User: The target is a bacterial HicB-like antitoxin domain-containing protein.

Target sequence: MKSYNYPVTIKILYEKEAKEAPYIAYIPEFDVSSCGKTEEIAVKNVRQALEITIEEVKRKGNLEEFLQESGISVKKSLFSFPKIIIQPFPFYL

Starting nanobody, numbered sequentially along the chain: EVQLVESGGGVVQPGRSLRLSCAASGFMFDSYFMHWVRQAPGKGLEWIGYIFGGGLKRYNPSLKSLVTISRDDSTNTLYLQMNSLRAEDTAIYYCAKPSGLSAASKNLRYLDYWGKGTLVTVSS

Co-folded model of the target and the binder:
């Protein structure tokens, strides 16, 4: 079985009010979140959550639509992935 | 024991607003994703959104303009504010939580604990 590496963004947030799981890991490309006691745990958890989400979407037969919503397309046996650019942006608070 | 008790439902005229509450107990409320879900008569479950901590929120895009989710950790209460209600918003509204530490938009598979729901009827 062939695997494909799709680049995802993982944003880490600290939520001090969540006493037992203050680290949030969020994957915006697929709108999946998880949390954990440490950053490493939150990242592990969000990766597992994405795997489960993809498995469920495949089981329901909606994988192509799900990938399209995340900016991935399959055309003539090629994947077209969105670019990810990280830029500083000044804004006024 | 985990308990989720919704309240605030009832009959309301179209165009009006309504705030639902979900009283939570039996778990560390501030450390779990909390969700709202609804089920219209004769329809399947429709995910509304979730909130985590003080402000991480995600909404069903089709409902985003109609709803606001909030929470009050001092009273362990989850809220759903609904505006400009329409007849199609008639449904049983549930609050729900996962047993684990993950959430995904529109994915109800994670939700292991559900309240009994509160009925909202939008009728002229």
């Amino acid at each position: 079985m062939k695997s494909y590496n799709y680049p995802v963004t993982i944003k880490i947030l600290y939520e001090k009010e969540a006493k037992e799981a203050p680290y949030i890991a969020y994957i915006p490309e697929f709108d999946v979140s998880s949390c954990g006691k440490t950053e490493e745990i939150a990242v592990k958890n969000v990766r597992q959550a994405l795997e489960i989400t993809i498995e469920e979407v495949k089981r329901k037969g909606n994988l192509e639509e799900f990938l399209q919503e995340s900016g991935i397309s399959v055309k003539k046996s090629l994947f077209s992935f969105p670019k990810i650019i990280i830029q500083p942006f000044p804004f006024y608070l | 024991e985990v308990q989720l008790v919704e309240s605030g439902g009832g009959v309301v005229q179209p165009g009006r607003s309504l705030r639902l509450s979900c009283a939570a107990s039996g778990f560390m409320f501030d450390s779990y994703f909390m969700h709202w879900v609804r089920q219209a008569p004769g329809k399947g479950l429709e995910w509304i959104g979730y909130i985590f901590g003080g402000g991480l929120k995600r909404y069903n895009p089709s409902l985003k303009s109609l709803v606001t989710i909030s929470r009050d950790d001092s009273t362990n209460t989850l809220y759903l504010q609904m505006n400009s209600l329409r007849a199609e918003d008639t449904a049983i509204y549930y609050c729900a939580k996962p047993s684990g530490l993950s959430a995904a938009s529109k994915n109800l598979r994670y939700l292991d604990y559900w309240g009994k729901g509160t009925l909202v009827t939008v009728s002229s």

Expert: All structures and outcomes here are computed from models of the binding interface, not measured.

User: What does S105N do in the binder's CDR3?

Expert: Predicted binding is reduced. Asparagine replaces a small hydroxyl with a larger amide, but neither version has a reliable placement on the target, so contacts cannot explain the result. The starting sequence remains the template.

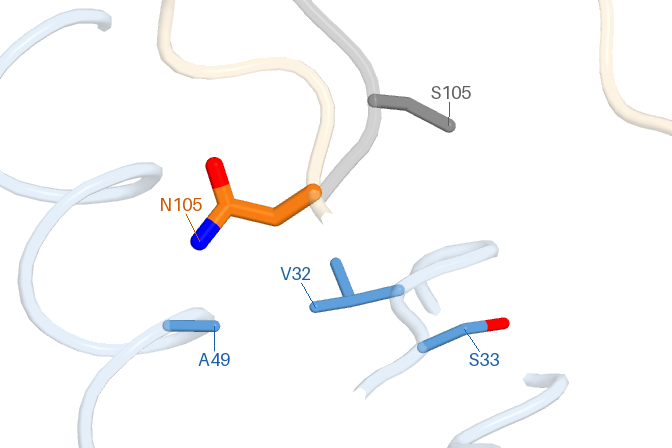
S105N near target Val32, Ser33 and Ala49, with the old binder laid onto the new pose, the old side chain gray, the new one orange and target residues blue. In every panel, a dashed line is a polar contact in that particular model; the description keeps to bonds found in a majority of the models.

User: What about D30R in CDR1 with N107Y in CDR3?

Expert: This design is predicted to bind worse than the template. One substitution reverses a charge and the other adds an aromatic ring. The pose stays uncertain, and neither can be singled out.

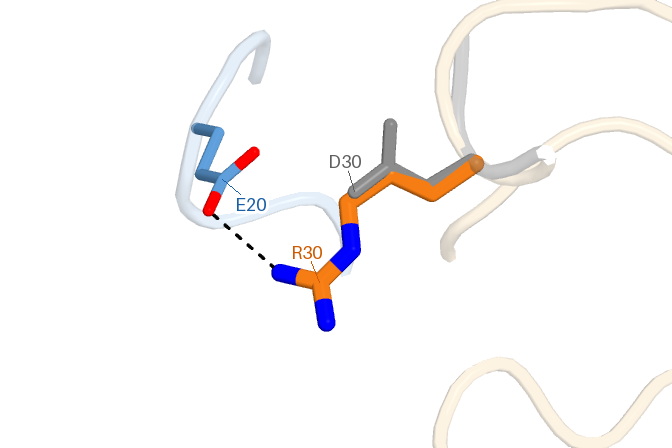
D30R near target Glu20, with the old binder laid onto the new pose.

User: And F33N in CDR1 with R58K in CDR2?

Expert: Predicted affinity decreases. The binder loses an aromatic surface at 33 and keeps a positive charge at 58, again with no dependable pose to interpret.

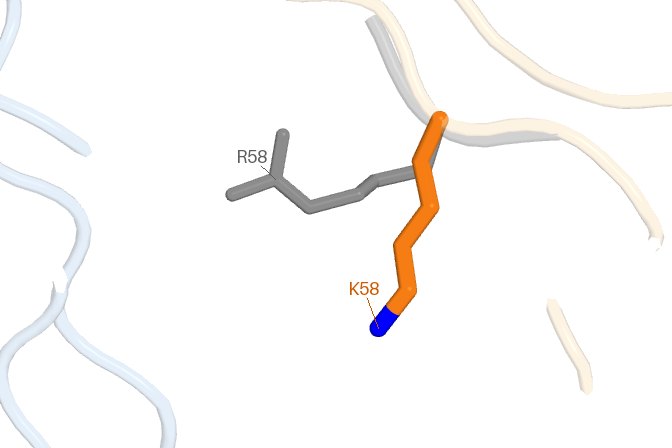
R58K, with the old binder laid onto the new pose and no target residue close enough to draw.

User: How do S102R and N107G fare in CDR3?

Expert: They come out behind in the prediction. Arginine adds bulk and charge while glycine makes the backbone more flexible, but the placement is too uncertain to show which matters.

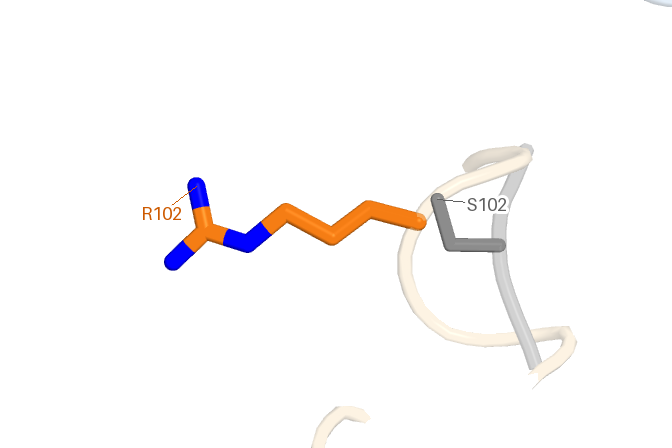
S102R, with the old binder overlaid on the new pose and no target residue within drawing range.

User: What if binder positions 33 and 101 both become glutamine, F33Q and L101Q?

Expert: Predicted affinity is lower. Hydrophobic side chains in CDR1 and CDR3 turn polar, possibly leaving less nonpolar surface to bury, though no trustworthy contacts confirm that.

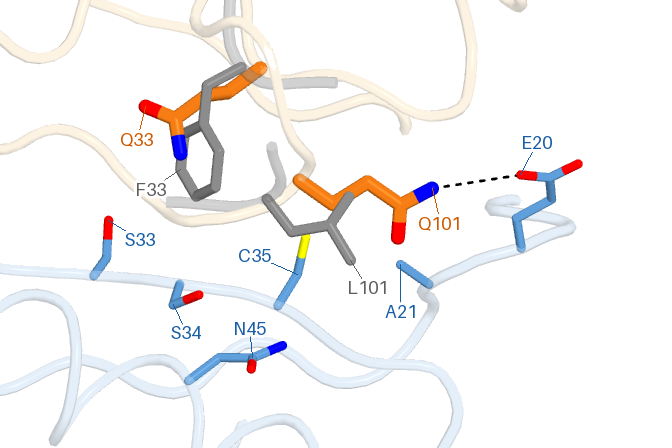
L101Q and F33Q with target Glu20, Ala21, Ser33, Ser34, Cys35 and Asn45.

User: How about L56Q in CDR2 with L101F?

Expert: The pair is predicted to bind worse. One leucine becomes polar and the other aromatic, and the unresolved pose offers no explanation. The template is still the starting sequence.

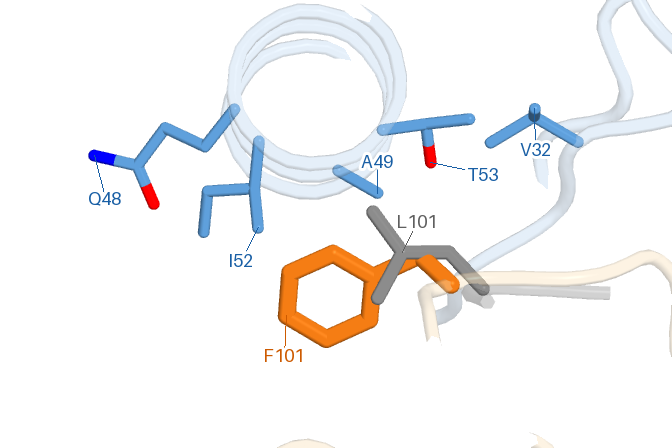
L101F near target Val32, Gln48, Ala49, Ile52 and Thr53, with the old binder laid onto the new pose.

User: What does Y110F do in CDR3?

Expert: Predicted binding is improved. The binder now has a credible pose, with its Phe110 resting against target Ala49 and Ile52 on a helix. Only a hydroxyl is removed, which suggests that this nonpolar patch prefers a plain ring to one with a polar group that is costly to bury. This design becomes the template.

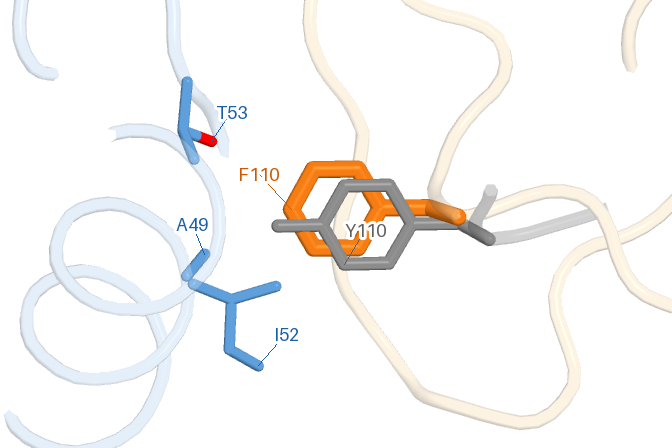
Y110F with target Ala49, Ile52 and Thr53.

User: On that template, what about S31V in CDR1 and Y50N in CDR2?

Expert: Predicted affinity decreases sharply. In the template, binder Ser31 hydrogen-bonds to the backbone of target Glu20, and binder Tyr50 to target Ser33. Valine has no hydroxyl and asparagine has a shorter reach, so both bonds may be lost. The variant cannot be placed reliably.

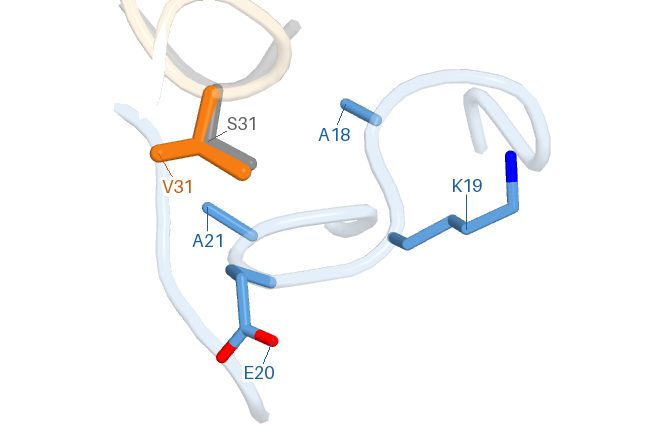
S31V near target Ala18, Lys19, Glu20 and Ala21, with the variant laid onto the earlier pose.

User: And F52L in CDR2 with A104M in CDR3?

Expert: This design comes out far behind in the prediction. Binder Phe52 lies against target Glu15, Ala18, Ile24 and Cys35 in the template, while binder Ala104 just grazes target Asp31 and Val32. Leucine offers less surface and methionine may crowd the CDR3 contact, but the pose becomes uncertain and their effects cannot be separated.

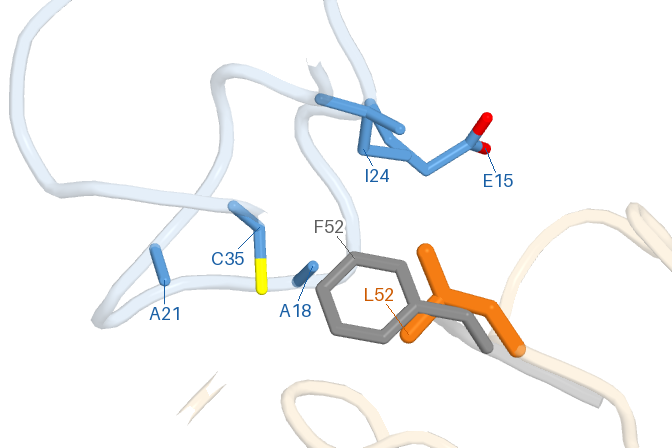
F52L with target Glu15, Ala18, Ala21, Ile24 and Cys35.

User: What happens with F33Y and Y50N?

Expert: Predicted binding is greatly reduced, and no clear pose remains. The template's Phe33 covers target strand residues Ser33, Ser34 and Cys35, where an added hydroxyl may fit poorly. Both designs containing Y50N fall steeply, which casts suspicion on losing the tyrosine's bond to target Ser33 without isolating it.

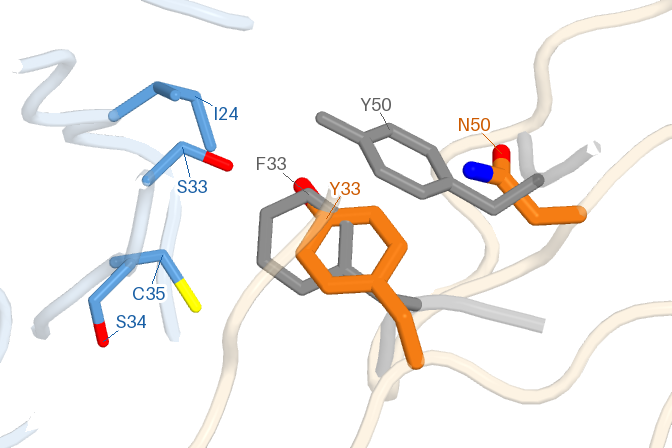
F33Y and Y50N with target Ile24, Ser33, Ser34 and Cys35.

User: And F33Q alone?

Expert: It is predicted to bind worse. A flexible amide replaces the ring lying across target Ser33 to Cys35, and the placement becomes unreliable. This effect belongs to one substitution, and suggests that the strand favors a flat, nonpolar partner despite its serines.

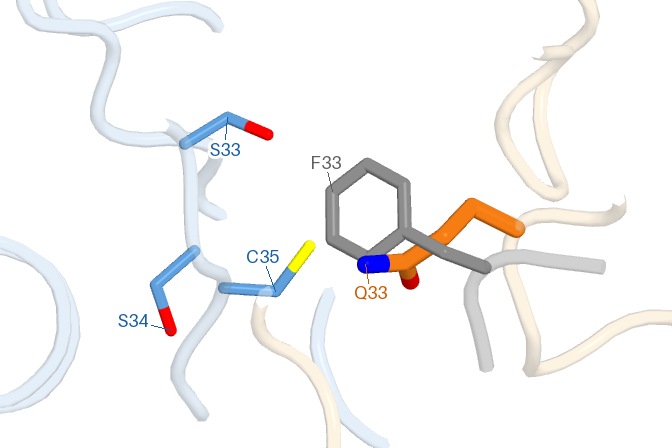
F33Q with target Ser33, Ser34 and Cys35.

User: What do L56Y in CDR2 and R109S in CDR3 do?

Expert: Predicted affinity increases. Binder Leu56 touches only target Ile24, whereas Tyr56 also reaches target Leu13 and hydrogen-bonds to target Ser33, so a ring with a polar tip seems to suit this mixed surface. Binder Arg109 contacts target Ile52 and Glu56 but sits near the positive target Arg59. Serine removes that likely repulsion and hydrogen-bonds to target Glu56. Either substitution could account for the gain, and both join Y110F in the template.

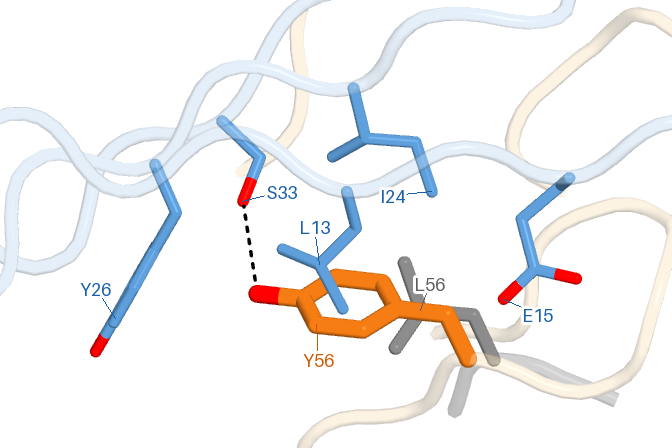
L56Y with target Leu13, Glu15, Ile24, Tyr26 and Ser33.

User: How about D30Y with S102G?

Expert: Predicted affinity is lower than the template's. Binder Asp30 touches target Glu17 and Ala18, and forms a salt bridge with target Lys19 plus a hydrogen bond to its backbone. Tyrosine trades these for contact with target Glu20, which binder Met28 and Ser31 no longer engage. Binder position 102 only brushes the target as either serine or glycine, so the disturbed CDR1 contacts are a plausible cause, though added CDR3 flexibility may contribute.

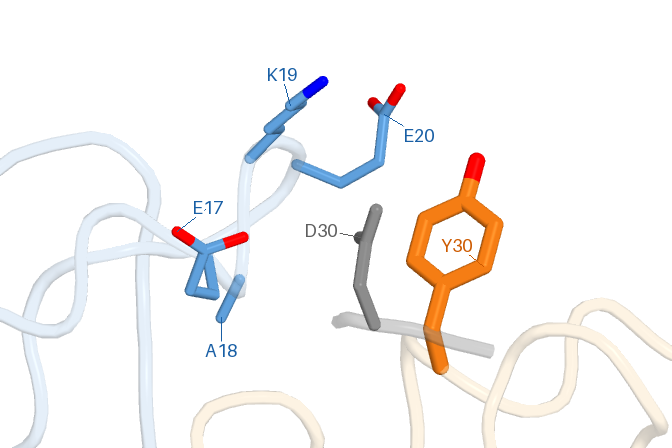
D30Y with target Glu17, Ala18, Lys19 and Glu20.

User: What about S31I and F52I?

Expert: The design comes out behind in the prediction. Binder Ile31 still touches target Glu20 but lacks serine's hydrogen bonds to the backbone of target Lys19 and Glu20. At binder position 52, isoleucine keeps target Ile24 and Cys35 while losing Glu15, Ala18 and Ala21. Both substitutions appear to loosen the hold on the same target loop.

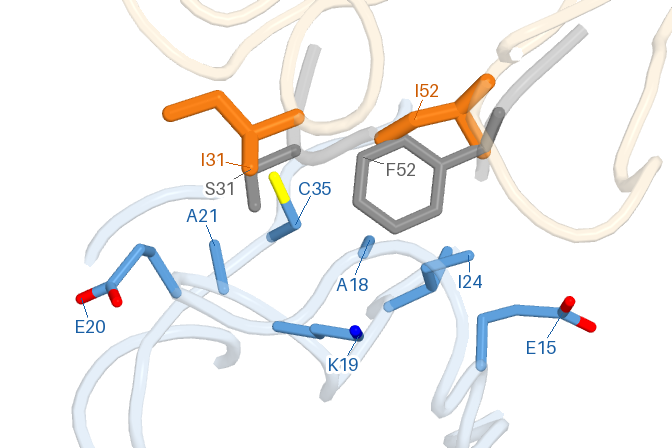
F52I and S31I with target Glu15, Ala18, Lys19, Glu20, Ala21, Ile24 and Cys35.

User: And D30Y paired with A104T?

Expert: It is predicted to bind far worse. Binder Tyr30 only skims target Ala18 to Glu20, without aspartate's salt bridge. Binder Ala104 shares a backbone hydrogen bond with target Ser33, whereas Thr104 bonds to the backbone of target Asp31 and touches target Val32. The branched side chain may shift how CDR3 meets the strand, which could explain the steeper drop than with D30Y and S102G.

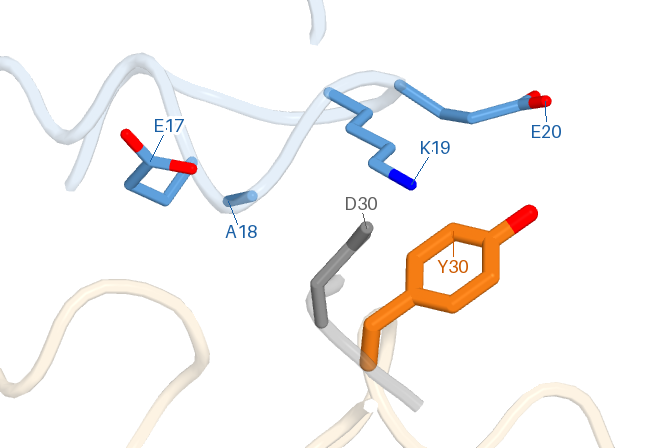
D30Y beside target loop residues Glu17 to Glu20.

User: What do F33I and R58Y do together?

Expert: Predicted affinity is much lower. The template's Arg58 lies against target Tyr26, hydrogen-bonds to it and forms a salt bridge with target Asp31. Tyrosine cannot supply that charge, and isoleucine at binder position 33 removes the ring over the target strand. Either loss may matter, as the variant has no dependable pose.

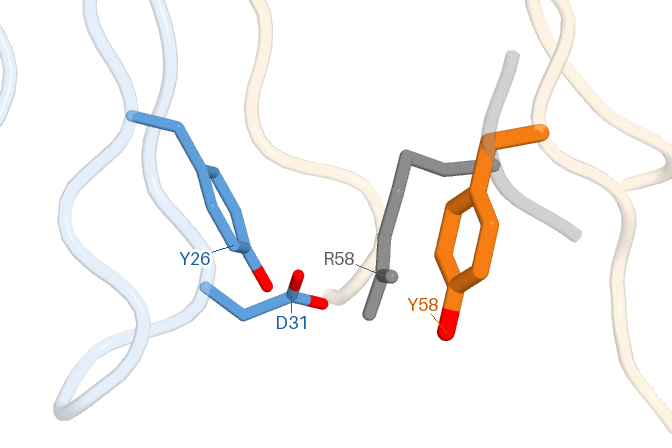
R58Y with target Tyr26 and Asp31.

User: What about R58M with L101E?

Expert: Predicted binding is strongly reduced. Methionine preserves much of arginine's length but cannot form the salt bridge with target Asp31. Binder Leu101 nestles against target Asn45, Gln48 and Ala49, where burying a charged glutamate could be costly. The new placement is uncertain, so both explanations are inferences from the template.

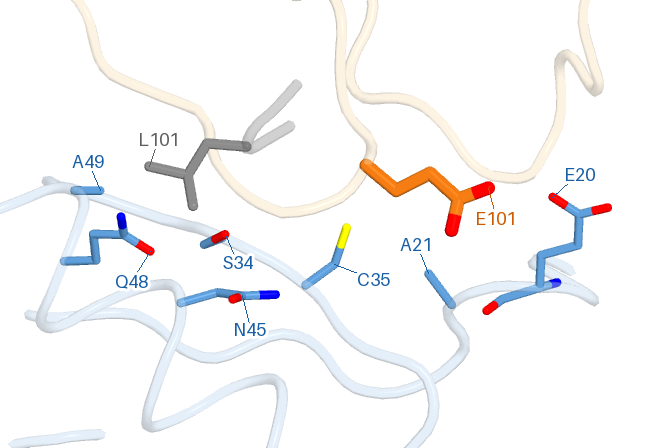
L101E near target Ser34, Cys35, Asn45, Gln48 and Ala49, with the variant laid onto the earlier pose.

User: And M28H in CDR1 with F52L?

Expert: This design comes out ahead in the prediction and becomes the template. Binder Met28 touches target Glu20, while His28 has no consistent partner. Binder Leu52 keeps target Ala18, Ile24 and Cys35 but gives up Glu15 and Ala21. Although binder Asp30 also loses contacts, the backbone of binder Gly54 gains hydrogen bonds to target Glu15 and Glu17, so the smaller leucine may let CDR2 settle closer. Neither substitution is isolated, but leucine is evidently tolerated here, so the earlier drop with F52L may reflect A104M or the different template.

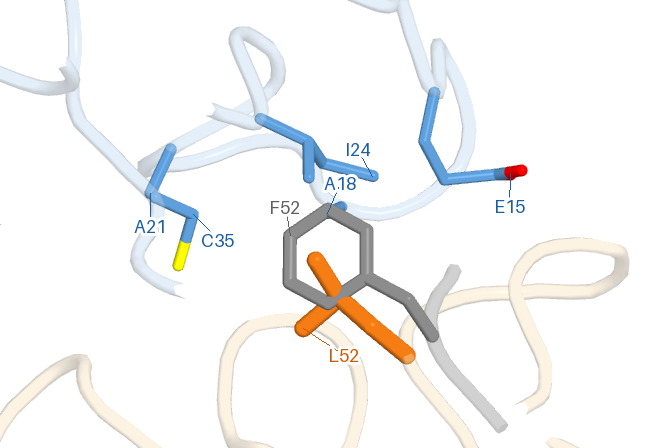
F52L beside target Glu15, Ala18, Ala21, Ile24 and Cys35.

User: Which design is best overall?

Expert: The one carrying M28H, F52L, L56Y, R109S and Y110F. It is predicted to bind far better than the start, with moderate confidence in its modelled interface.

Its sequence is: EVQLVESGGGVVQPGRSLRLSCAASGFHFDSYFMHWVRQAPGKGLEWIGYILGGGYKRYNPSLKSLVTISRDDSTNTLYLQMNSLRAEDTAIYYCAKPSGLSAASKNLSFLDYWGKGTLVTVSS

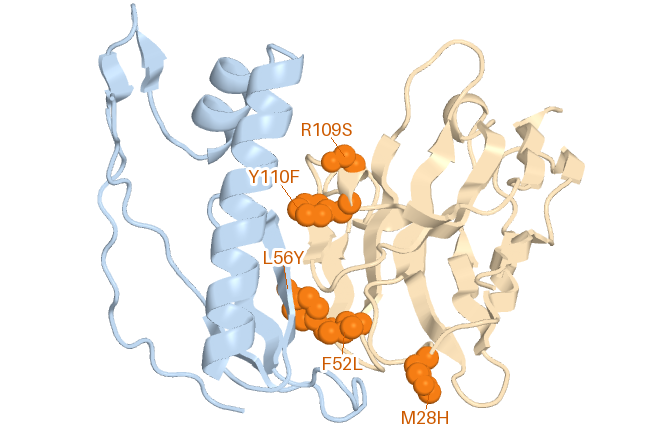
The whole final complex, with the target pale blue, the binder pale orange and side chains that differ from the start as orange spheres.

User: What does this target want from a binder?

Expert: The predictions favor a binder that follows the target strand from Asp31 to Cys35. Binder Leu101, Ala103 and Ser105 pair with its backbone, binder Phe33 covers it with a nonpolar ring, and binder Tyr50 and Tyr56 hydrogen-bond to target Ser33. Binder Arg58 supplies a positive charge for target Asp31 and also engages target Tyr26.

At the target loop around Lys19, they favor small polar side chains, binder Asp30 and Ser31, with leucine or phenylalanine at binder position 52 against target Ile24 and Cys35. On the helical side, binder Phe110 offers target Ala49 and Ile52 a plain aromatic ring, binder Asn107 hydrogen-bonds to target Thr53, and binder Lys106 pairs with target Glu69.

The clearest things to avoid in the binder are tyrosine at 110 and glutamine at 33, each isolated by a single substitution. Paired substitutions argue more tentatively against tyrosine at 30, nonpolar residues at 31, asparagine at 50, an uncharged residue at 58, polar or charged residues at 101, extra bulk at 104, and a positive charge at 109 beside target Arg59.